A phenylalanine sits on a helix of this target amid lysines and arginines, offering a greasy ring in largely positive surroundings. The target is a Roadblock/LAMTOR2 domain-containing protein from the Terrabacteria group, possibly just one domain of it, and the binder is a 66-residue minibinder. All structures and effects here come from a prediction model, and real binding may differ.

Target sequence: MSIQELLEQLAGDEGVKAVALVGEDGFVIESVSKEGAADLDFVGGAATSAMASSRALADHLKKGEVEEVMVEFDEGPMLLEPIQASGTTYSLVLLLAGAQNLGRVRFQLKKVRARLQEALA

Starting binder: SSIEYEGIPIYQDEETGDLEVDDSHPDADKAYTAMIDIFKENGLGDKWDKLTLEELEELIEEYENQ

Predicted starting complex, target first:
């Protein structure tokens, strides 16, 4: 499957408002956004900074690699997961409408992340 | 064509091999969370859609006995 098709698979969930694949430089490579979604260019830069800060914390605490960053907003959470391919670390960003199906979203996110990793290799 | 985690049905799509939880179950999130933990503990990140239900059932039994 293409990168765009994989992101569309995630966005097919009713609870997902937007999905973005973000490069190391903070620029959005591919995205799927539903009506009313946020400015994904701004979100890409902010997500990259959050991932970098989270990695620095994990290194200091000696906790290994960051697997996921979640930010809970009053209007729903944002999930960030790293994708490492060919010496480059990407960020997969999901904006969610709410937290009631978070387990399902996380499960689908792990599946799509693995497939994105293969597609980016 | 289904197994259970704590009474919560888990299905496998016959065409894709994808594992799915019965989303109508009120505790479906618990089963999804358990599957994520099981896959992580067993290093199965590249097999999210390739396990048989029989393999998953064995891993669930091990997980429940911890």
């Amino acid at each position: 499957m293409s990168i765009q098709e994989l992101l569309e698979q995630l966005a097919g969930d009713e609870g997902v408002k937007a999905v973005a694949l973000v490069g190391e430089d903070g620029f959005v490579i591919e995205s799927v956004s539903k009506e009313g979604a946020a400015d994904l260019d701004f979100v890409g830069g902010a997500a990259t900074s959050a991932m970098a800060s989270s990695r620095a914390l994990a290194d200091h605490l000696k906790k290994g690699e960051v697997e996921e960053v979640m930010v809970e907003f009053d209007e729903g959470p944002m999930l960030l997961e790293p994708i490492q391919a060919s010496g480059t670390t990407y960020s997969l960003v999901l904006l969610l409408a709410g937290a009631q199906n978070l387990g399902r979203v996380r499960f689908q996110l792990k599946k799509v992340r693995a497939r994105l990793q293969e597609a980016l290799a | 064509s289904s197994i259970e985690y704590e009474g919560i049905p888990i299905y496998q799509d016959e065409e894709t091999g994808d594992l799915e939880v019965d989303d109508s179950h009120p505790d479906a999130d618990k089963a999804y969370t358990a599957m994520i933990d099981i896959f992580k503990e067993n290093g199965l990140g590249d097999k999210w859609d390739k396990l048989t239900l029989e393999e998953l059932e064995e891993l669930i039994e091990e997980y429940e006995n911890q």

That ring is the target's Phe107, and the binder's Leu19, Tyr32, Met35, Ile36 and Trp48 start out against it. Below, residues numbered 67 or higher are the target's and the rest are the binder's. Each mutant is compared with the baseline, the best design so far, initially the starting binder.

The first mutant is D29P/I36V/G45Q. In the binder's first helix, Asp29 hydrogen bonds to the target's Gly103 backbone and Ile36 rests on Arg106 and Phe107, while Gly45, in a loop, grazes Ala114. Predicted affinity falls, and the model finds no reliable placement. Proline cannot make that side-chain hydrogen bond, though any of the three substitutions could be responsible.

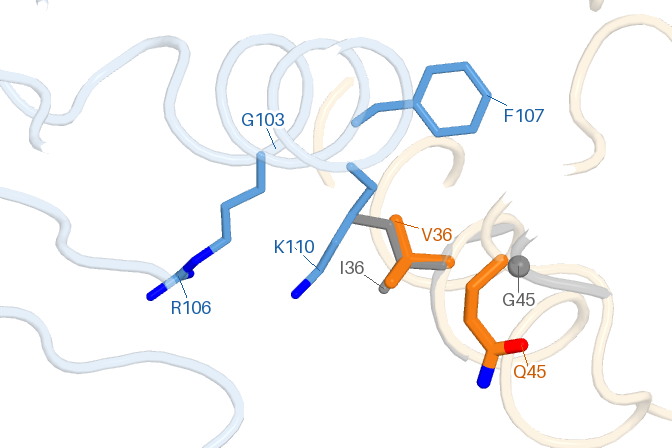
I36V and G45Q overlaid on the baseline pose near Arg106, Phe107 and Lys110, with old side chains gray, new ones orange and target residues blue. In every panel, a dashed line is a polar contact in that particular model; the text counts only contacts that most of the models share.

D18N/D29E/I36V alters the same two helix positions, plus Asp18, a strand residue that forms salt bridges with Lys111 and Arg115. It comes out behind in the prediction, with no dependable pose. Neutralizing an acid that faces basic residues is one plausible cost.

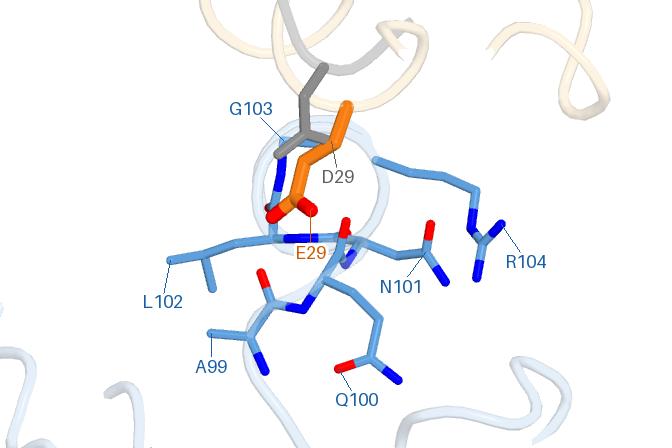
D29E overlaid on the baseline pose near Asn101, Gly103 and Arg104.

D29E alone tests the side chain that bonds to Gly103. This is predicted to diminish binding, and the docking becomes uncertain. Since the charge is unchanged, the extra methylene probably spoils the hydrogen-bond geometry.

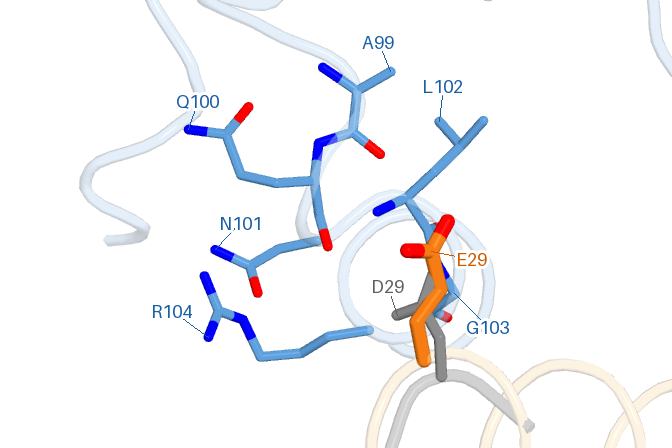
D29E on the baseline pose, beside the target's stretch from Ala99 to Arg104.

L19Q/D23Q/D29Y replaces Leu19 on Phe107, the loop residue Asp23 that pairs with Arg104, and Asp29 at Gly103. The mutant is predicted to bind worse and has no convincing pose. It gives up a hydrophobic side chain, a charge and a short hydrogen-bonding group together, so the causes cannot be separated.

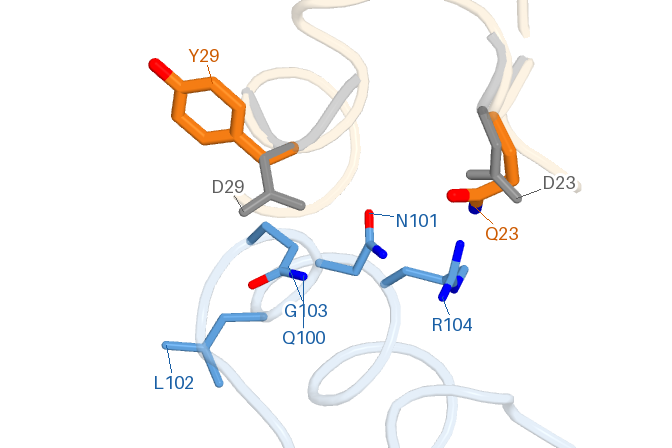
D29Y and D23Q superimposed on the baseline pose by Asn101, Gly103 and Arg104.

D29N/Y32W/W48Y changes Asp29 at Gly103, Tyr32 on Gly103, Arg104 and Phe107, and the loop residue Trp48 on Phe107, Lys110 and Lys111. It is predicted to boost binding and becomes the baseline. Each new residue keeps its predecessor's contacts, and Phe39 takes over from Leu19 on Phe107. Asparagine preserves aspartate's reach and the rings remain aromatic, which may explain why they fit, but the gain belongs to the set.

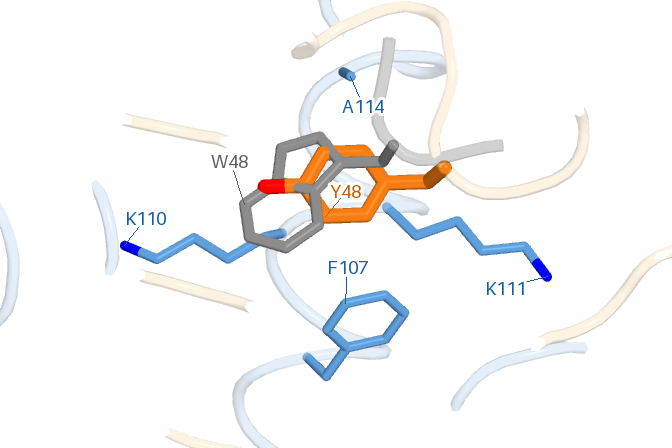
W48Y beside Phe107, Lys110, Lys111 and Ala114.

N29S shortens the new asparagine, which bonds to the Gly103 backbone. Predicted affinity falls sharply, and no trustworthy pose remains. Serine may be too short where glutamate seemed too long.

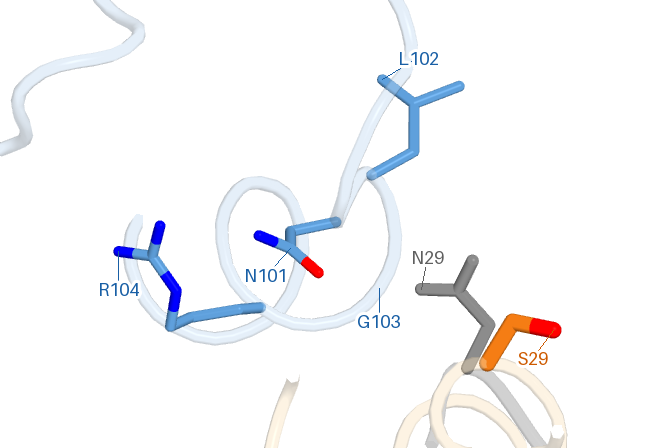
N29S overlaid on the baseline pose near Gly103 and Arg104.

I36M/G45D/D49M swaps Ile36 on Arg106 and Phe107, Gly45 near Ala114, and Asp49, the loop partner of Arg115. It comes out far behind in the prediction, without a settled placement. Losing the salt bridge could matter, as could putting a longer chain at 36.

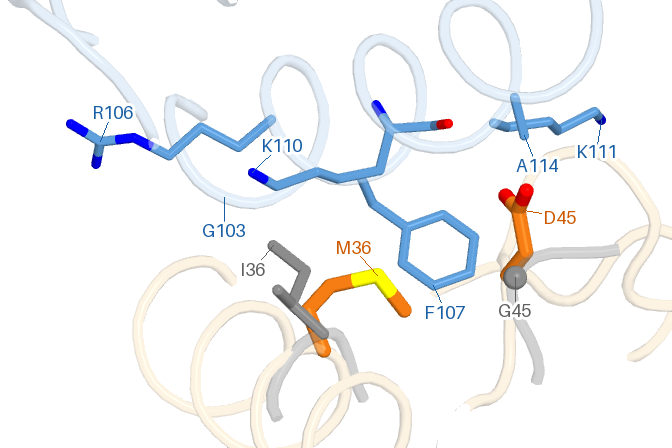
I36M and G45D overlaid on the baseline pose near Arg106, Phe107, Lys110 and Ala114.

I36Y/K40Y/G45V adds bulk at Ile36 beside Phe107, at the helix residue Lys40 that pairs with Glu67, and at Gly45 by Ala114. This mutant is predicted to bind much worse, and its pose is unreliable. Two new rings a helical turn apart may crowd the interface.

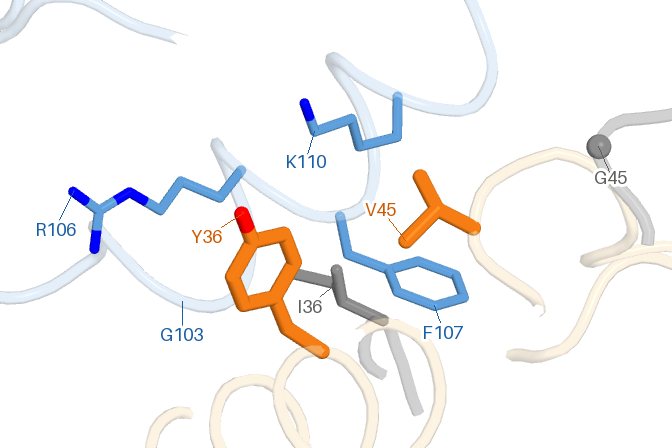
I36Y and G45V near Arg106, Phe107 and Lys110.

I36W changes only the isoleucine lying against Arg106 and Phe107. It is predicted to diminish binding greatly, leaving the model unsure of the complex. Both residues are hydrophobic, so the likely issue is too little room for an indole.

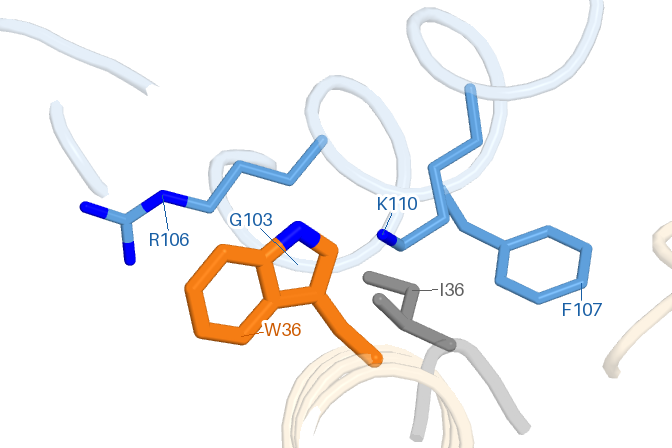
I36W with Gly103, Arg106, Phe107 and Lys110.

W32Y/F39M/G45E involves Trp32 on Gly103, Arg104 and Phe107, Phe39 on Phe107, and Gly45 at the edge of Ala114. Predicted affinity falls. Tyr32 and Met39 retain those contacts, and Glu45 finds no lasting partner. Leu19 returns to Phe107, and Asn29 adds packing on Gly103 and a bond to the Gln100 backbone. The contacts do not readily explain the drop, although methionine may cover Phe107 less well than a ring.

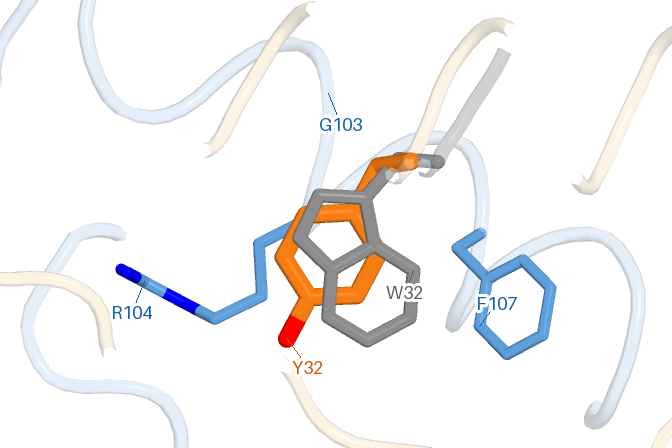
W32Y against Gly103, Arg104 and Phe107.

D18L replaces the aspartate that, in this baseline, pairs with Lys111. It lands far behind in the prediction, with no credible pose. Leucine is similar in shape but uncharged, which suggests that the salt bridge matters.

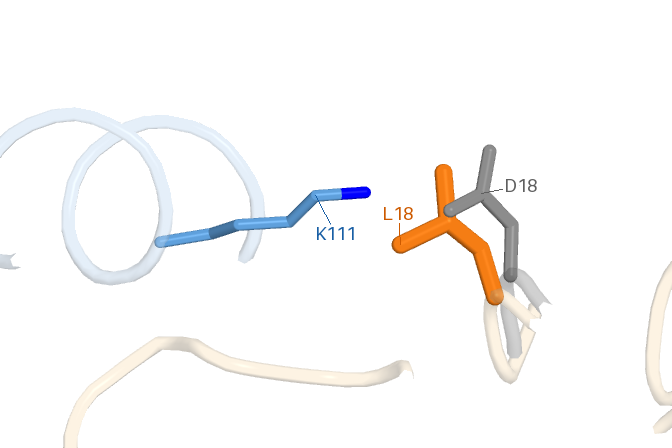
D18L overlaid on the baseline pose next to Lys111.

L19E/D23E/N29P alters Leu19, now only brushing Phe107, Asp23, which touches Asn101 and pairs with Arg104, and Asn29 at Gly103. Predicted affinity falls steeply and the placement is uncertain. Removing the amide at 29 could be enough, judging by N29S.

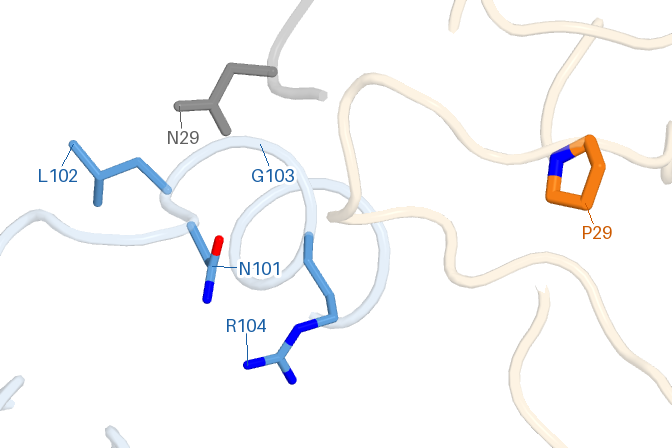
N29P superimposed on the baseline pose near Gly103 and Arg104.

D23E/N29A/I36V lengthens Arg104's partner Asp23 and trims both Asn29 at Gly103 and Ile36 on Arg106 and Phe107. It is predicted to bind far worse, again without a firm pose. Alanine cannot supply the side-chain bond to Gly103, so this says little about the other two substitutions.

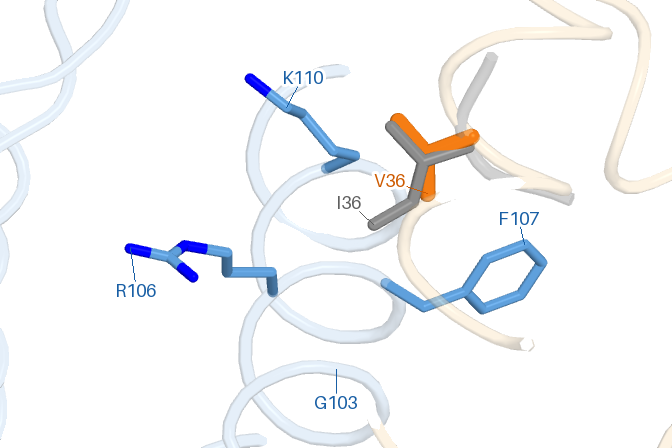
I36V overlaid on the baseline pose near Arg106 and Phe107.

W32Q/I36M/Y48Q changes three residues around Phe107: Trp32, which also covers Gly103 and Arg104, Ile36, which also meets Arg106, and Tyr48, which also meets Lys110 and Lys111. The combination is predicted to diminish binding severely, and no clear pose emerges. Flexible glutamines probably cannot replace the flat surfaces of two rings.

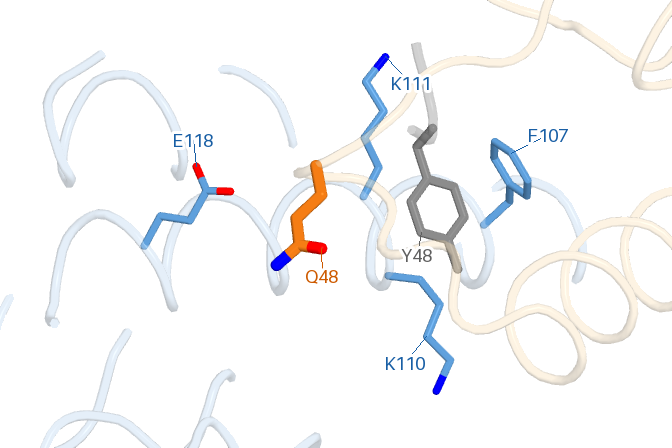
Y48Q overlaid on the baseline pose near Phe107, Lys110 and Lys111.

D23E/Y48W/D49Y edits Asp23 at Asn101 and Arg104, Tyr48 on Phe107, Lys110 and Lys111, and Asp49 at Arg115. It comes out far behind in the prediction, with doubtful docking. Tryptophan fitted at 48 in the starting binder, so suspicion leans toward the two aspartate substitutions.

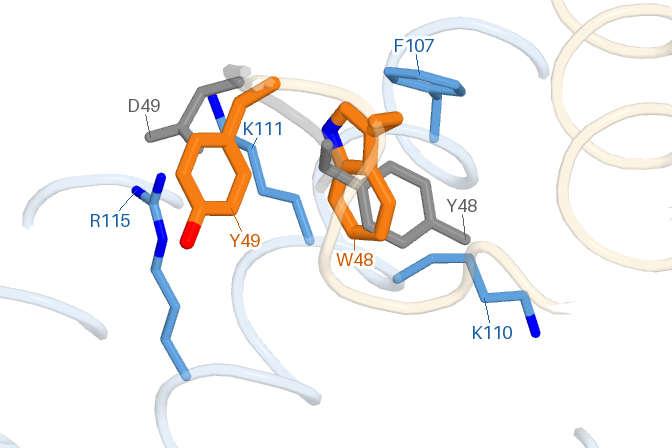
Y48W and D49Y by Phe107, Lys110, Lys111 and Arg115.

M35F/K40Q/D49S replaces the helix residue Met35 on Phe107, along with Lys40 and Asp49, the partners of Glu67 and Arg115. It is predicted to bind worse. Phe35 stays on Phe107, but Gln40 merely skims Lys110 and Ser49 has no consistent contact. Val21 gains a backbone hydrogen bond with Arg104 and Ile36 reaches Lys110, apparently too little to offset the lost salt bridges.

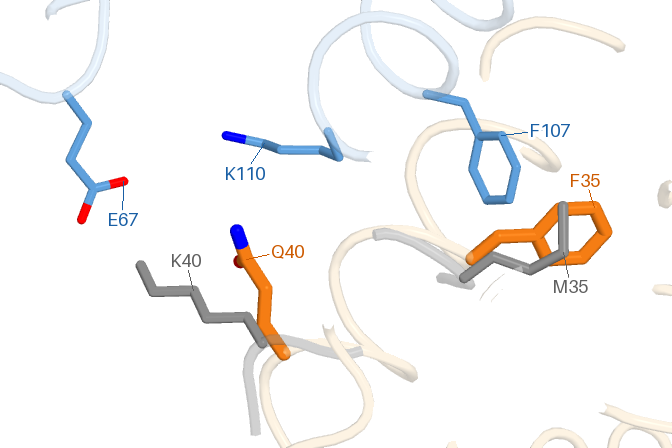
M35F and K40Q with Glu67, Phe107 and Lys110.

D18S/F39D/D46R changes Asp18 at Lys111, Phe39 on Phe107, and the loop residue Asp46, which grazes Glu118. Predicted affinity falls a long way, and the model cannot place the binder with confidence. Removing a salt bridge and setting a charge against Phe107 are both plausible causes.

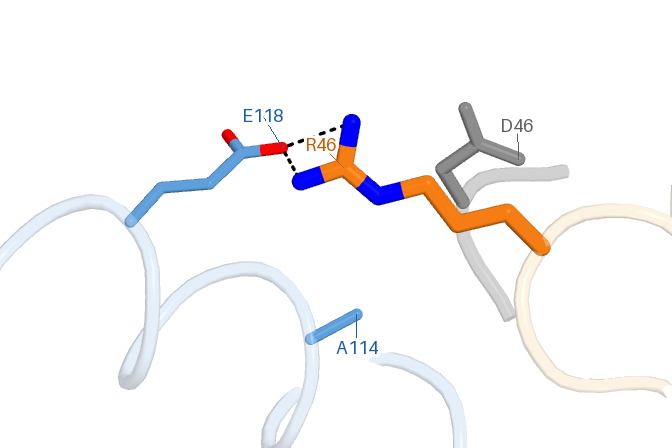
D46R near Ala114 and Glu118.

G45F puts a ring on the loop glycine that hardly contacts Ala114. This is predicted to boost binding, and it joins the baseline. Phe45 lies on Phe107, Lys110 and Lys111, while Tyr48 leaves that patch to rest on Arg115 and hydrogen bond with Glu118. Val21 also gains a backbone bond with Arg104. The benefit probably comes from covering more of the target's helix, with Phe45 against the ring and the lysines' hydrocarbon stems and Tyr48 farther along.

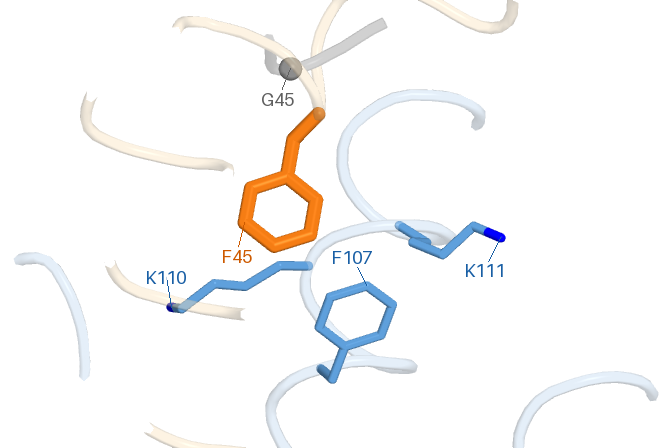
G45F against Phe107, Lys110 and Lys111.

W32Y/I36T/D46E changes Trp32 on Gly103, Arg104 and Phe107, Ile36, now on Arg106, Phe107 and Lys110, and Asp46, now grazing Ala114. It comes out ahead in the prediction and is carried forward. Tyr32 keeps the same partners, Thr36 touches only Lys110, and Glu46 brushes Ala114 and Arg115. Asp23 adds packing on Arg104, which loses its salt bridge with Glu20 and its bond with Val21. Smaller side chains may let the helix seat more comfortably, but the contacts give no clear explanation and no substitution is isolated.

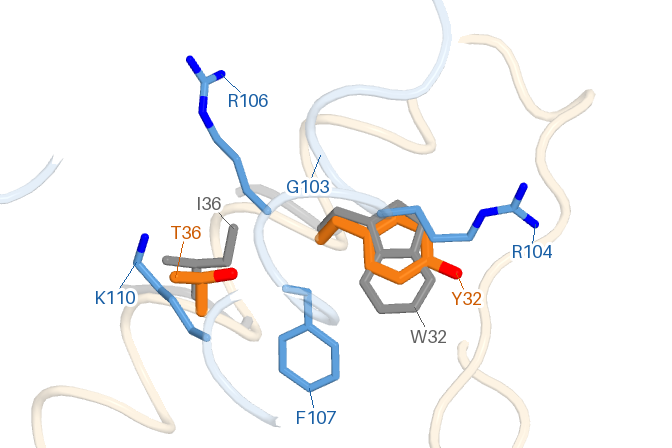
W32Y and I36T near Gly103, Arg104, Arg106, Phe107 and Lys110.

That mutant is the best overall. It carries D29N/I36T/G45F/D46E/W48Y, has Tyr32 restored, and is predicted to bind far better than the start, with a confidently modelled interface.

Final binder: SSIEYEGIPIYQDEETGDLEVDDSHPDANKAYTAMTDIFKENGLFEKYDKLTLEELEELIEEYENQ

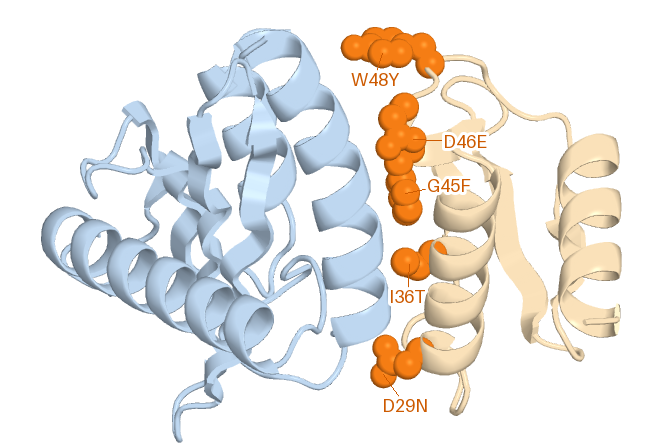
The final complex, with the target pale blue, the binder pale orange and side chains that differ from the start as orange spheres.

For this target, the predictions favor surrounding Phe107 with aromatic and hydrophobic side chains: Tyr32 (tryptophan also fits), Met35, Phe39 and Phe45, the one substitution shown to help on its own. Tyr48 extends that coverage to Arg115 and Glu118, and the backbone at 45 and 47 hydrogen bonds with Arg115. At the other end, they favor asparagine at 29, or the similarly sized aspartate, to meet the Gly103 backbone, along with aspartates at 18 and 23 facing Lys111 and Arg104. Position 36 seems to need a compact side chain such as threonine or isoleucine, although valine appears only in combinations predicted to bind worse. The salt bridges from Lys40 and Asp49 are absent from the final interface, so they look less essential. The models argue against a longer or shorter side chain at 29, a large ring at 36, losing the acid at 18 and, more tentatively, replacing the aromatics around Phe107 with polar residues.